# Nanobody mutations against a cytochrome c oxidase copper chaperone

Target, a cytochrome c oxidase copper chaperone from Cunninghamellaceae (possibly a single domain): MTDSVKTTSTHSGELPIGKDGKPLKPCCACPETKKVRDQCIFDKGEEHCQGLIDAHLKCMRDLGFKI

Starting binder, a 126-residue nanobody: QVQLVESGGGLVQAGDSLRLSCAASGRTSRIKSMAWFRQAPGKEREFVAAINLSDGSTYYADSVRGRFTISKDNAKNTVNLRMNSLKSEDTAIYYCAASLVSRLEYLPLDTFVFYWGQGTQVTVSS

Co-folded model of the target and the binder:
Amino acid sequence: MTDSVKTTSTHSGELPIGKDGKPLKPCCACPETKKVRDQCIFDKGEEHCQGLIDAHLKCMRDLGFKI
Amino acid sequence: QVQLVESGGGLVQAGDSLRLSCAASGRTSRIKSMAWFRQAPGKEREFVAAINLSDGSTYYADSVRGRFTISKDNAKNTVNLRMNSLKSEDTAIYYCAASLVSRLEYLPLDTFVFYWGQGTQVTVSS
């Protein structure tokens, strides 16, 4: 099963479509990278967590979010 | 933890102005940015505006650019949203949001929102 979804925007904001045919929600996508990113930021602050921030952003981009 | 308290919502007429405020309290020392989102009935929550609390830089959704202004109170972790030229499509619950990261370009997708307020209703009658 693929995690890839089609992304389409005539303006800016159309969300990628998930496996169930519904738009993926940015708050909730990539939960594992989000969890480890958040824990790092809570523990150490943004400036010490760039690698985990970048990993979460990569996961989001791989799903089709425009970031 | 951090609590966000919105105020200033209400019922107004199209063309009116309204000012929302959001005060952050609790362990606020790591908050790097704050934002407003809104959710109209039956729609997804959408980004409105954000501000970097250190340098004051701002970022706006296209739908509100030129009409809304986000600003911060220099003395506090408090942000304001001045809404001018209100339209019926601005009717929504407005949520204050806070982030522990400074990168405003990512806030529109809300994956960097760490704290949410309970929301304040803005209703614009035509």
């Amino acid at each position: 099963m693929t995690d890839s979804v089609k992304t389409t925007s005539t303006h800016s904001g159309e969300l990628p479509i998930g496996k169930d045919g519904k738009p993926l929600k940015p708050c909730c996508a990539c939960p594992e990278t989000k969890k480890v990113r958040d824990q790092c930021i809570f523990d150490k602050g943004e400036e010490h967590c760039q690698g985990l921030i970048d990993a979460h952003l990569k996961c989001m981009r791989d799903l089709g979010f425009k970031i | 933890q951090v609590q966000l308290v919105e105020s200033g919502g209400g019922l107004v007429q199209a063309g009116d102005s309204l000012r929302l405020s959001c005060a952050a309290s609790g362990r606020t020392s790591r908050i790097k940015s704050m934002a407003w989102f809104r959710q109209a009935p039956g729609k997804e929550r959408e980004f409105v505006a954000a501000i970097n609390l250190s340098d004051g830089s701002t970022y706006y959704a296209d739908s509100v650019r030129g009409r809304f202004t986000i600003s911060k109170d220099n003395a506090k972790n408090t942000v304001n949203l001045r809404m001018n030229s209100l339209k019926s499509e601005d009717t929504a619950i407005y949520y204050c949001a806070a982030s522990l990261v400074s990168r405003l370009e990512y806030l529109p997708l809300d994956t960097f929102v760490f704290y949410w307020g309970q929301g304040t209703q803005v209703t614009v009658s035509s």

The site covered a helical stretch of the target, roughly K34 to M60, together with loop residues such as P26, C27, E46 and I67. The nanobody met it mainly through CDR3, with CDR1 at the edge. Numbering runs sequentially along each chain and follows no antibody scheme.

All structures and outcomes here, whether gains, losses or ties, were computed and not measured. Each trial mutated the parent, meaning the best binder so far, and was compared with it. Mutated positions all lay in the binder's CDR3 unless noted.

## 1. Y106L/Y115I

Y106L/Y115I ranked worse than the starting design. Y106 had rested against target L57, while Y115 only grazed target F42. Both aromatic rings gave way to smaller aliphatic groups, which may have cost packing surface, but the variant could not be placed reliably and neither mutation could be singled out.

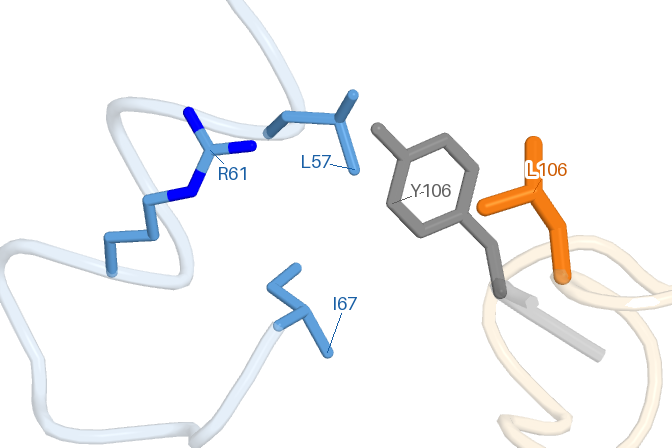
Y106L beside target L57, R61 and I67, with the old side chain gray, the new one orange and target residues blue. Each close-up shows one of several predicted models, with close polar atoms joined by dashes; the description keeps to bonds found in a majority of the models.

## 2. R103G/Y115N

The pair R103G/Y115N was predicted to diminish binding. R103 had lightly brushed target E46 and Q50, and the modelled variant had no dependable binding position. Glycine removed a positive charge near an acidic residue and may have loosened the loop, though losing Y115, as in trial 1, could also have mattered.

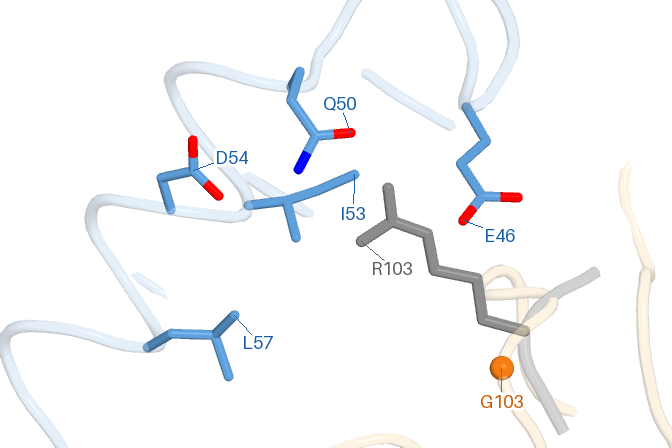
R103G with target E46, Q50, I53, D54 and L57.

## 3. V101R/R103M

With V101R/R103M, the nanobody was expected to be a far weaker binder. V101 had packed against target E46, close to R103. Moving the arginine to position 101 might seem to suit that glutamate, but no trustworthy complex emerged. A long, charged side chain may have fitted poorly where a compact valine had sat.

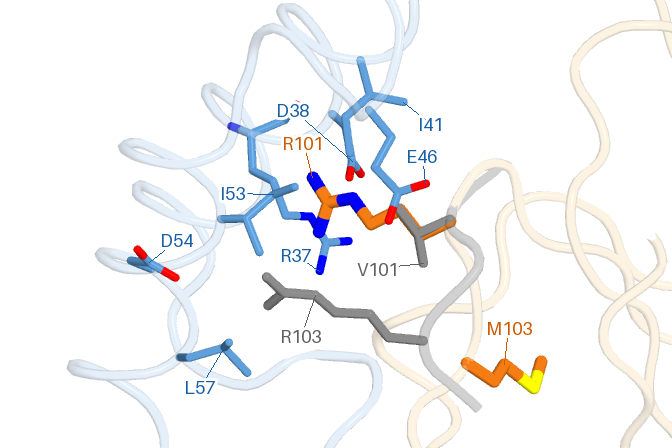
V101R/R103M laid onto the parent's pose, near target R37, D38, I41, E46 and I53.

## 4. E105R

E105R ranked about level with the parent and was not kept. Neither glutamate nor arginine made lasting contact with the target, which probably explains why reversing the charge mattered so little. Elsewhere, binder R30 lost its hydrogen bond to the backbone of target I41.

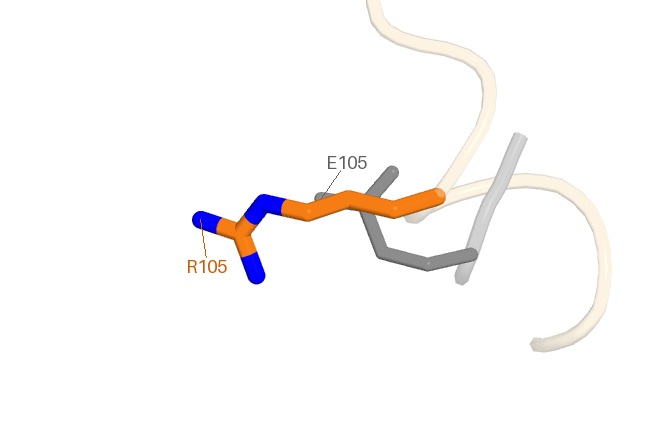
E105R, with no target residue near enough to be drawn.

## 5. R30K/F112E

R30K/F112E, which included a CDR1 mutation, ranked worse. R30 had hydrogen-bonded to the backbone of target I41 and F42, and F112 had lain against target R37, I53 and L57. The variant's placement was uncertain. Lysine offers fewer hydrogen-bond donors than arginine, and glutamate is a poor partner for two hydrophobic side chains, so either could have contributed.

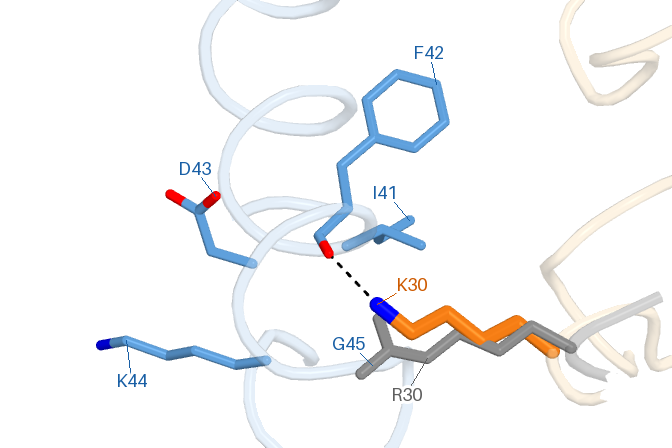
R30K beside target I41, F42, D43, K44 and G45.

## 6. L109I

L109I left predicted binding essentially unchanged, and the starting design remained the parent. Leucine had touched target P26, F65 and I67, whereas isoleucine reached only I67 in a shifted pose. That narrower contact was apparently enough.

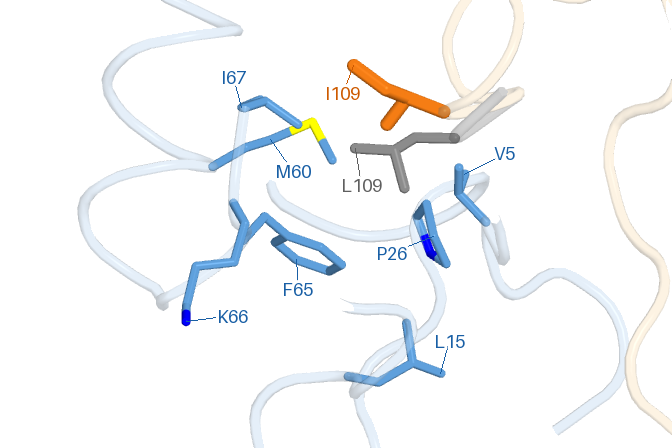
L109I among target L15, P26, M60, F65 and I67.

## 7. P108V/D110E

P108V/D110E was predicted to boost binding and became the parent. Position 108 made no steady target contact before or after. E110 still packed against target C27 but lacked the hydrogen bond D110 had made to its backbone.

The pose shifted: binder framework residue E44 met target L15, binder Y106 gained a hydrogen bond to target Q50, and binder L109 left target P26. The benefit may have come from this reseating, and could not be assigned to either mutation alone.

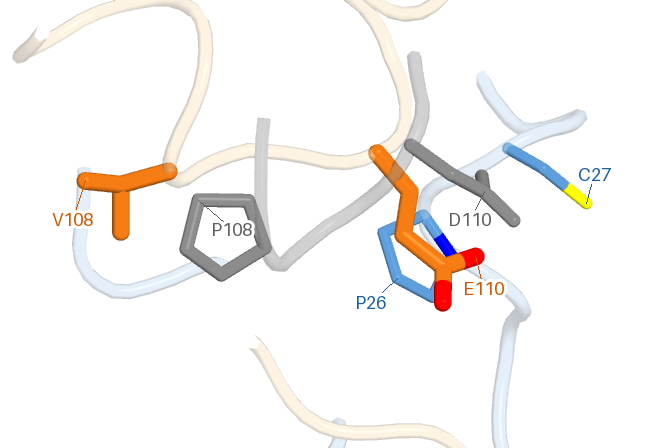
P108V/D110E near target P26 and C27.

## 8. L100W

L100W ranked better and was carried forward. Like leucine, tryptophan packed against target I41 and F42, while binder F114 lost its contact with I41. The broad indole ring plausibly covered this hydrophobic pair more fully, and with only one mutation the gain could be credited to it.

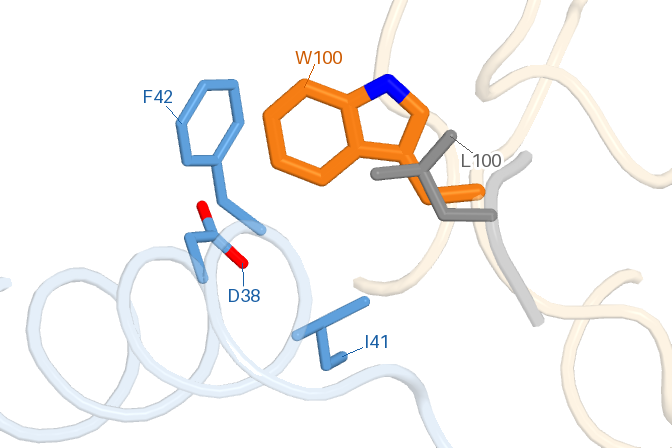
L100W against target D38, I41 and F42.

## 9. F114Q

Predicted binding held roughly steady with F114Q, which was not retained. Glutamine replaced the ring's packing against target D38 with a hydrogen bond, and binder W100 began to touch D38. The polar contact seemed an even trade for the nonpolar one.

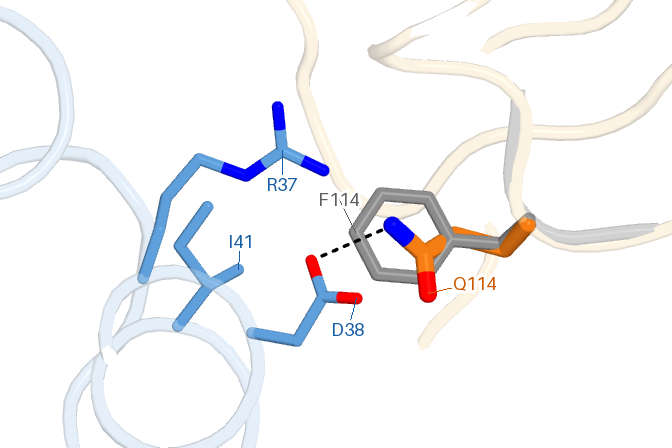
F114Q beside target R37, D38 and I41.

## 10. S102N/F114Y

The S102N/F114Y variant was expected to be a weaker binder. S102 had held target E46 through both backbone and side-chain hydrogen bonds, and asparagine kept only the backbone one. Y114 packed against target D38 and added a hydrogen bond to it. Binder W100 also reached D38, while binder E110 lost contact with target P26. Since position 114 had tolerated glutamine, the missing serine bond was the likelier cause, though it was not tested alone.

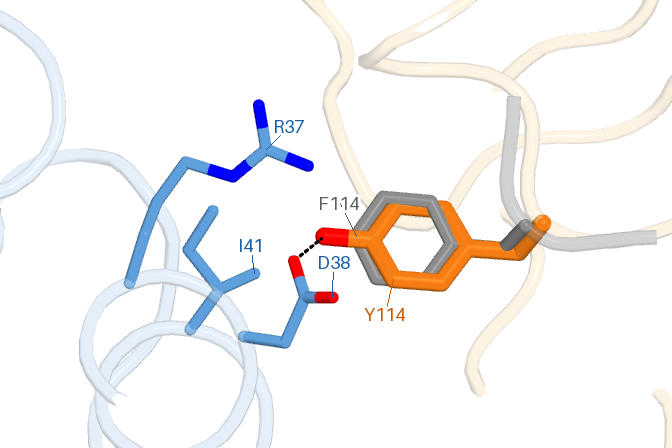
F114Y beside target R37, D38 and I41.

## 11. V101K/T111A

V101K/T111A ranked far worse. T111 had hydrogen-bonded to target H56, packed against M60 and bonded through its backbone to R37. The variant took a different pose, in which A111 only skimmed target L57, R61 and I67, and K101 scarcely met target E46. Losing the threonine hydroxyl may have removed an anchor, although this was also the second setback involving a long, basic residue at 101.

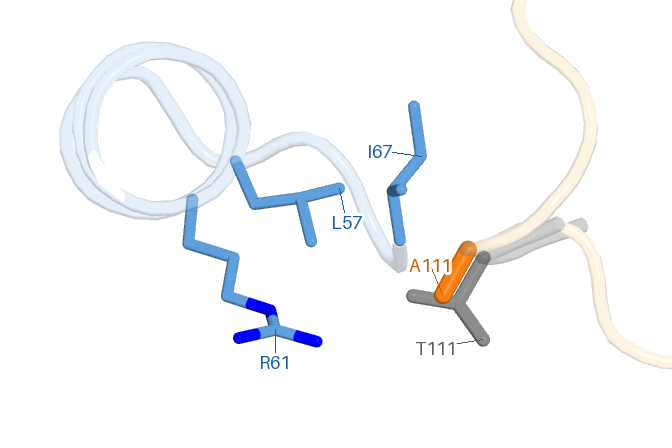
T111A with target L57, R61 and I67, the parent laid onto the new pose.

## 12. L109V/T111Q

L109V/T111Q was predicted to diminish binding sharply. V109 still touched target I67. Q111 preserved threonine's contacts, added hydrogen bonds to the backbone of target P26 and A29, and packed against P26 and K34. However, the pose shifted, separating binder E44 from target L15 and binder E110 from target P26. Making room for glutamine may have cost more than its new bonds returned, though the smaller valine could have shared the blame.

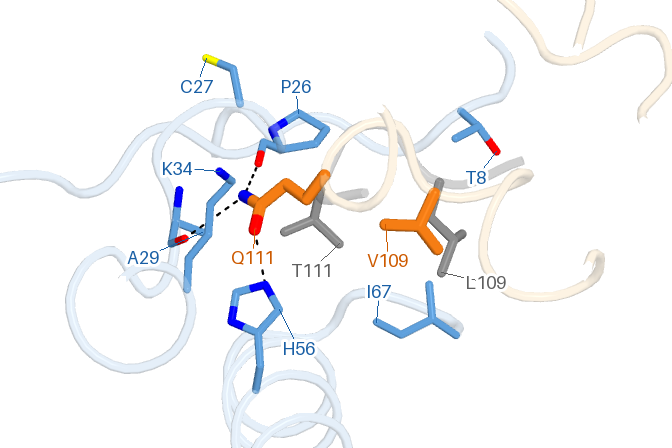
L109V/T111Q among target P26, C27, A29, K34, H56 and I67.

## 13. T111L

On its own, T111L ranked far below the parent, and its position on the target was unresolved. Leucine is bulkier than threonine and has no side-chain group able to hydrogen-bond to target H56. Hydrophobicity alone appeared insufficient here, even with target M60 alongside.

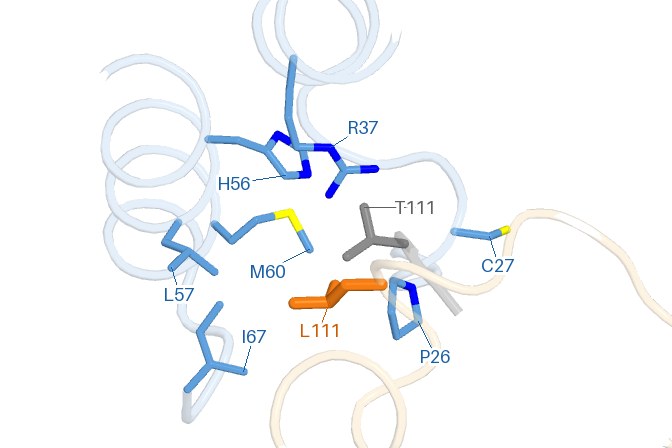
T111L near target P26, R37, H56, L57 and M60.

## 14. E105R/L109F

E105R/L109F was expected to be a stronger binder and became the new parent. R105 again had no stable target contact, while F109 packed against target I67 as leucine had. Because E105R had been neutral in trial 4, the larger aromatic surface at 109 was the more plausible source of the gain. That earlier test used a different parent, however, and L109F was never tried alone.

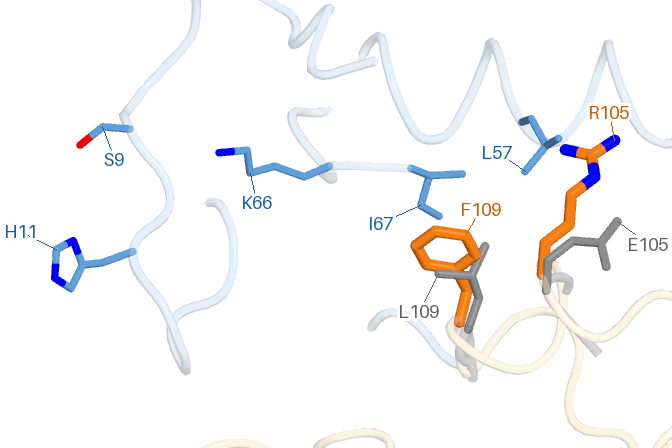
E105R/L109F with target S9, H11, L57, K66 and I67.

## 15. T111D

A large drop in predicted binding followed T111D. Aspartate kept the hydrogen bonds to target R37 and H56 and added a salt bridge to R37, but no longer packed against M60. The salt bridge presumably could not repay the lost nonpolar contact and the cost of stripping water from a carboxylate.

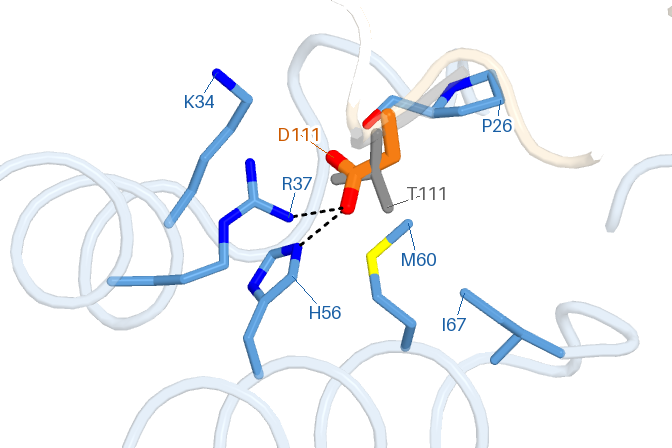
T111D among target P26, K34, R37, H56 and M60.

## 16. E110K/F112Y

E110K/F112Y ranked far worse. K110 lost glutamate's contact with target P26, and Y112 kept target R37 but no longer reached I53 or L57. Binder T111 gained a hydrogen bond to R37 while losing M60, and binder V101 picked up target I41. The tyrosine hydroxyl may have pushed the ring off its hydrophobic patch, but the charge reversal at 110 could also have been responsible.

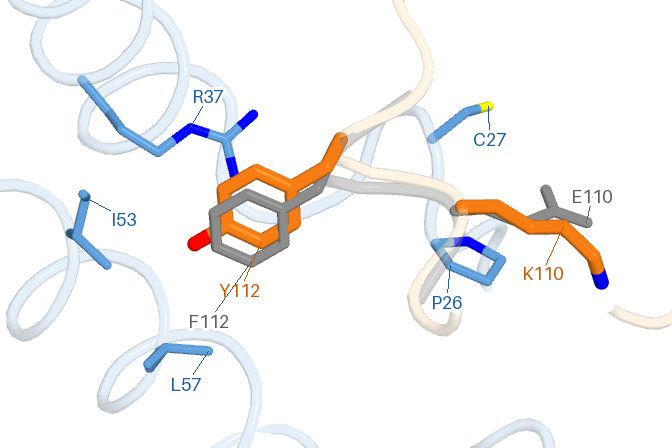
E110K/F112Y near target P26, C27, R37, I53 and L57.

## 17. S102F/T111R

S102F/T111R was expected to be a much weaker binder, and no reliable arrangement was found for the complex. Two small hydroxyl-bearing residues, previously bonded to target E46 and H56 respectively, had become bulky ones. Crowding was plausible at both, and R111 may also have been repelled by target R37.

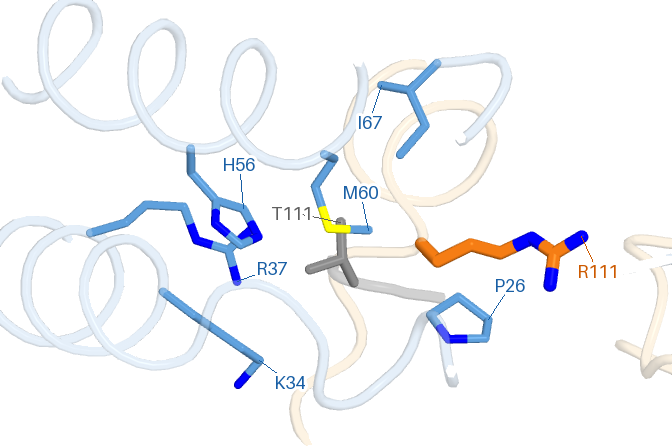
T111R laid onto the parent's pose, near target P26, K34, R37, H56 and M60.

## Final design

The best design, from trial 14, carried L100W/E105R/P108V/L109F/D110E. It ranked far better than the start, and its interface was predicted with confidence.

Final sequence: QVQLVESGGGLVQAGDSLRLSCAASGRTSRIKSMAWFRQAPGKEREFVAAINLSDGSTYYADSVRGRFTISKDNAKNTVNLRMNSLKSEDTAIYYCAASWVSRLRYLVFETFVFYWGQGTQVTVSS

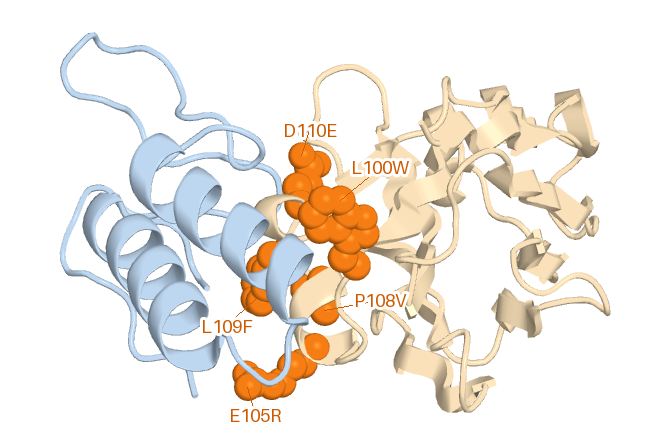
The final complex, with the target pale blue, the binder pale orange and side chains that differ from the start as orange spheres.

## What the target favored

The predictions favored large hydrophobic side chains against the target's nonpolar patches: binder W100 on I41 and F42, F112 on I53, L57 and R37, and probably F109 on I67. Of these, only tryptophan's benefit was shown in isolation.

Binder position 111 was the clearest constraint. Threonine, small and neutral, combined a hydrogen bond to target H56 with packing against M60, and every variant that replaced it ranked far worse, even those with extra polar contacts.

Around target E46, the models favored compact V101, a hydroxyl at S102, and R103, which in the final design formed a salt bridge to E46 and a hydrogen bond to Q50. Binder Y106 also bonded to Q50, and R30 to the backbone of target F42. Support for keeping these came from paired mutations. Binder positions 105 and 114 were more forgiving.

The predictions argued against replacing T111 and, less conclusively, against long basic residues at 101, larger residues at 102, polar additions at 112, lysine at 110 and loss of Y115. An added hydrogen bond or salt bridge did not by itself improve the ranking, particularly where existing packing was lost.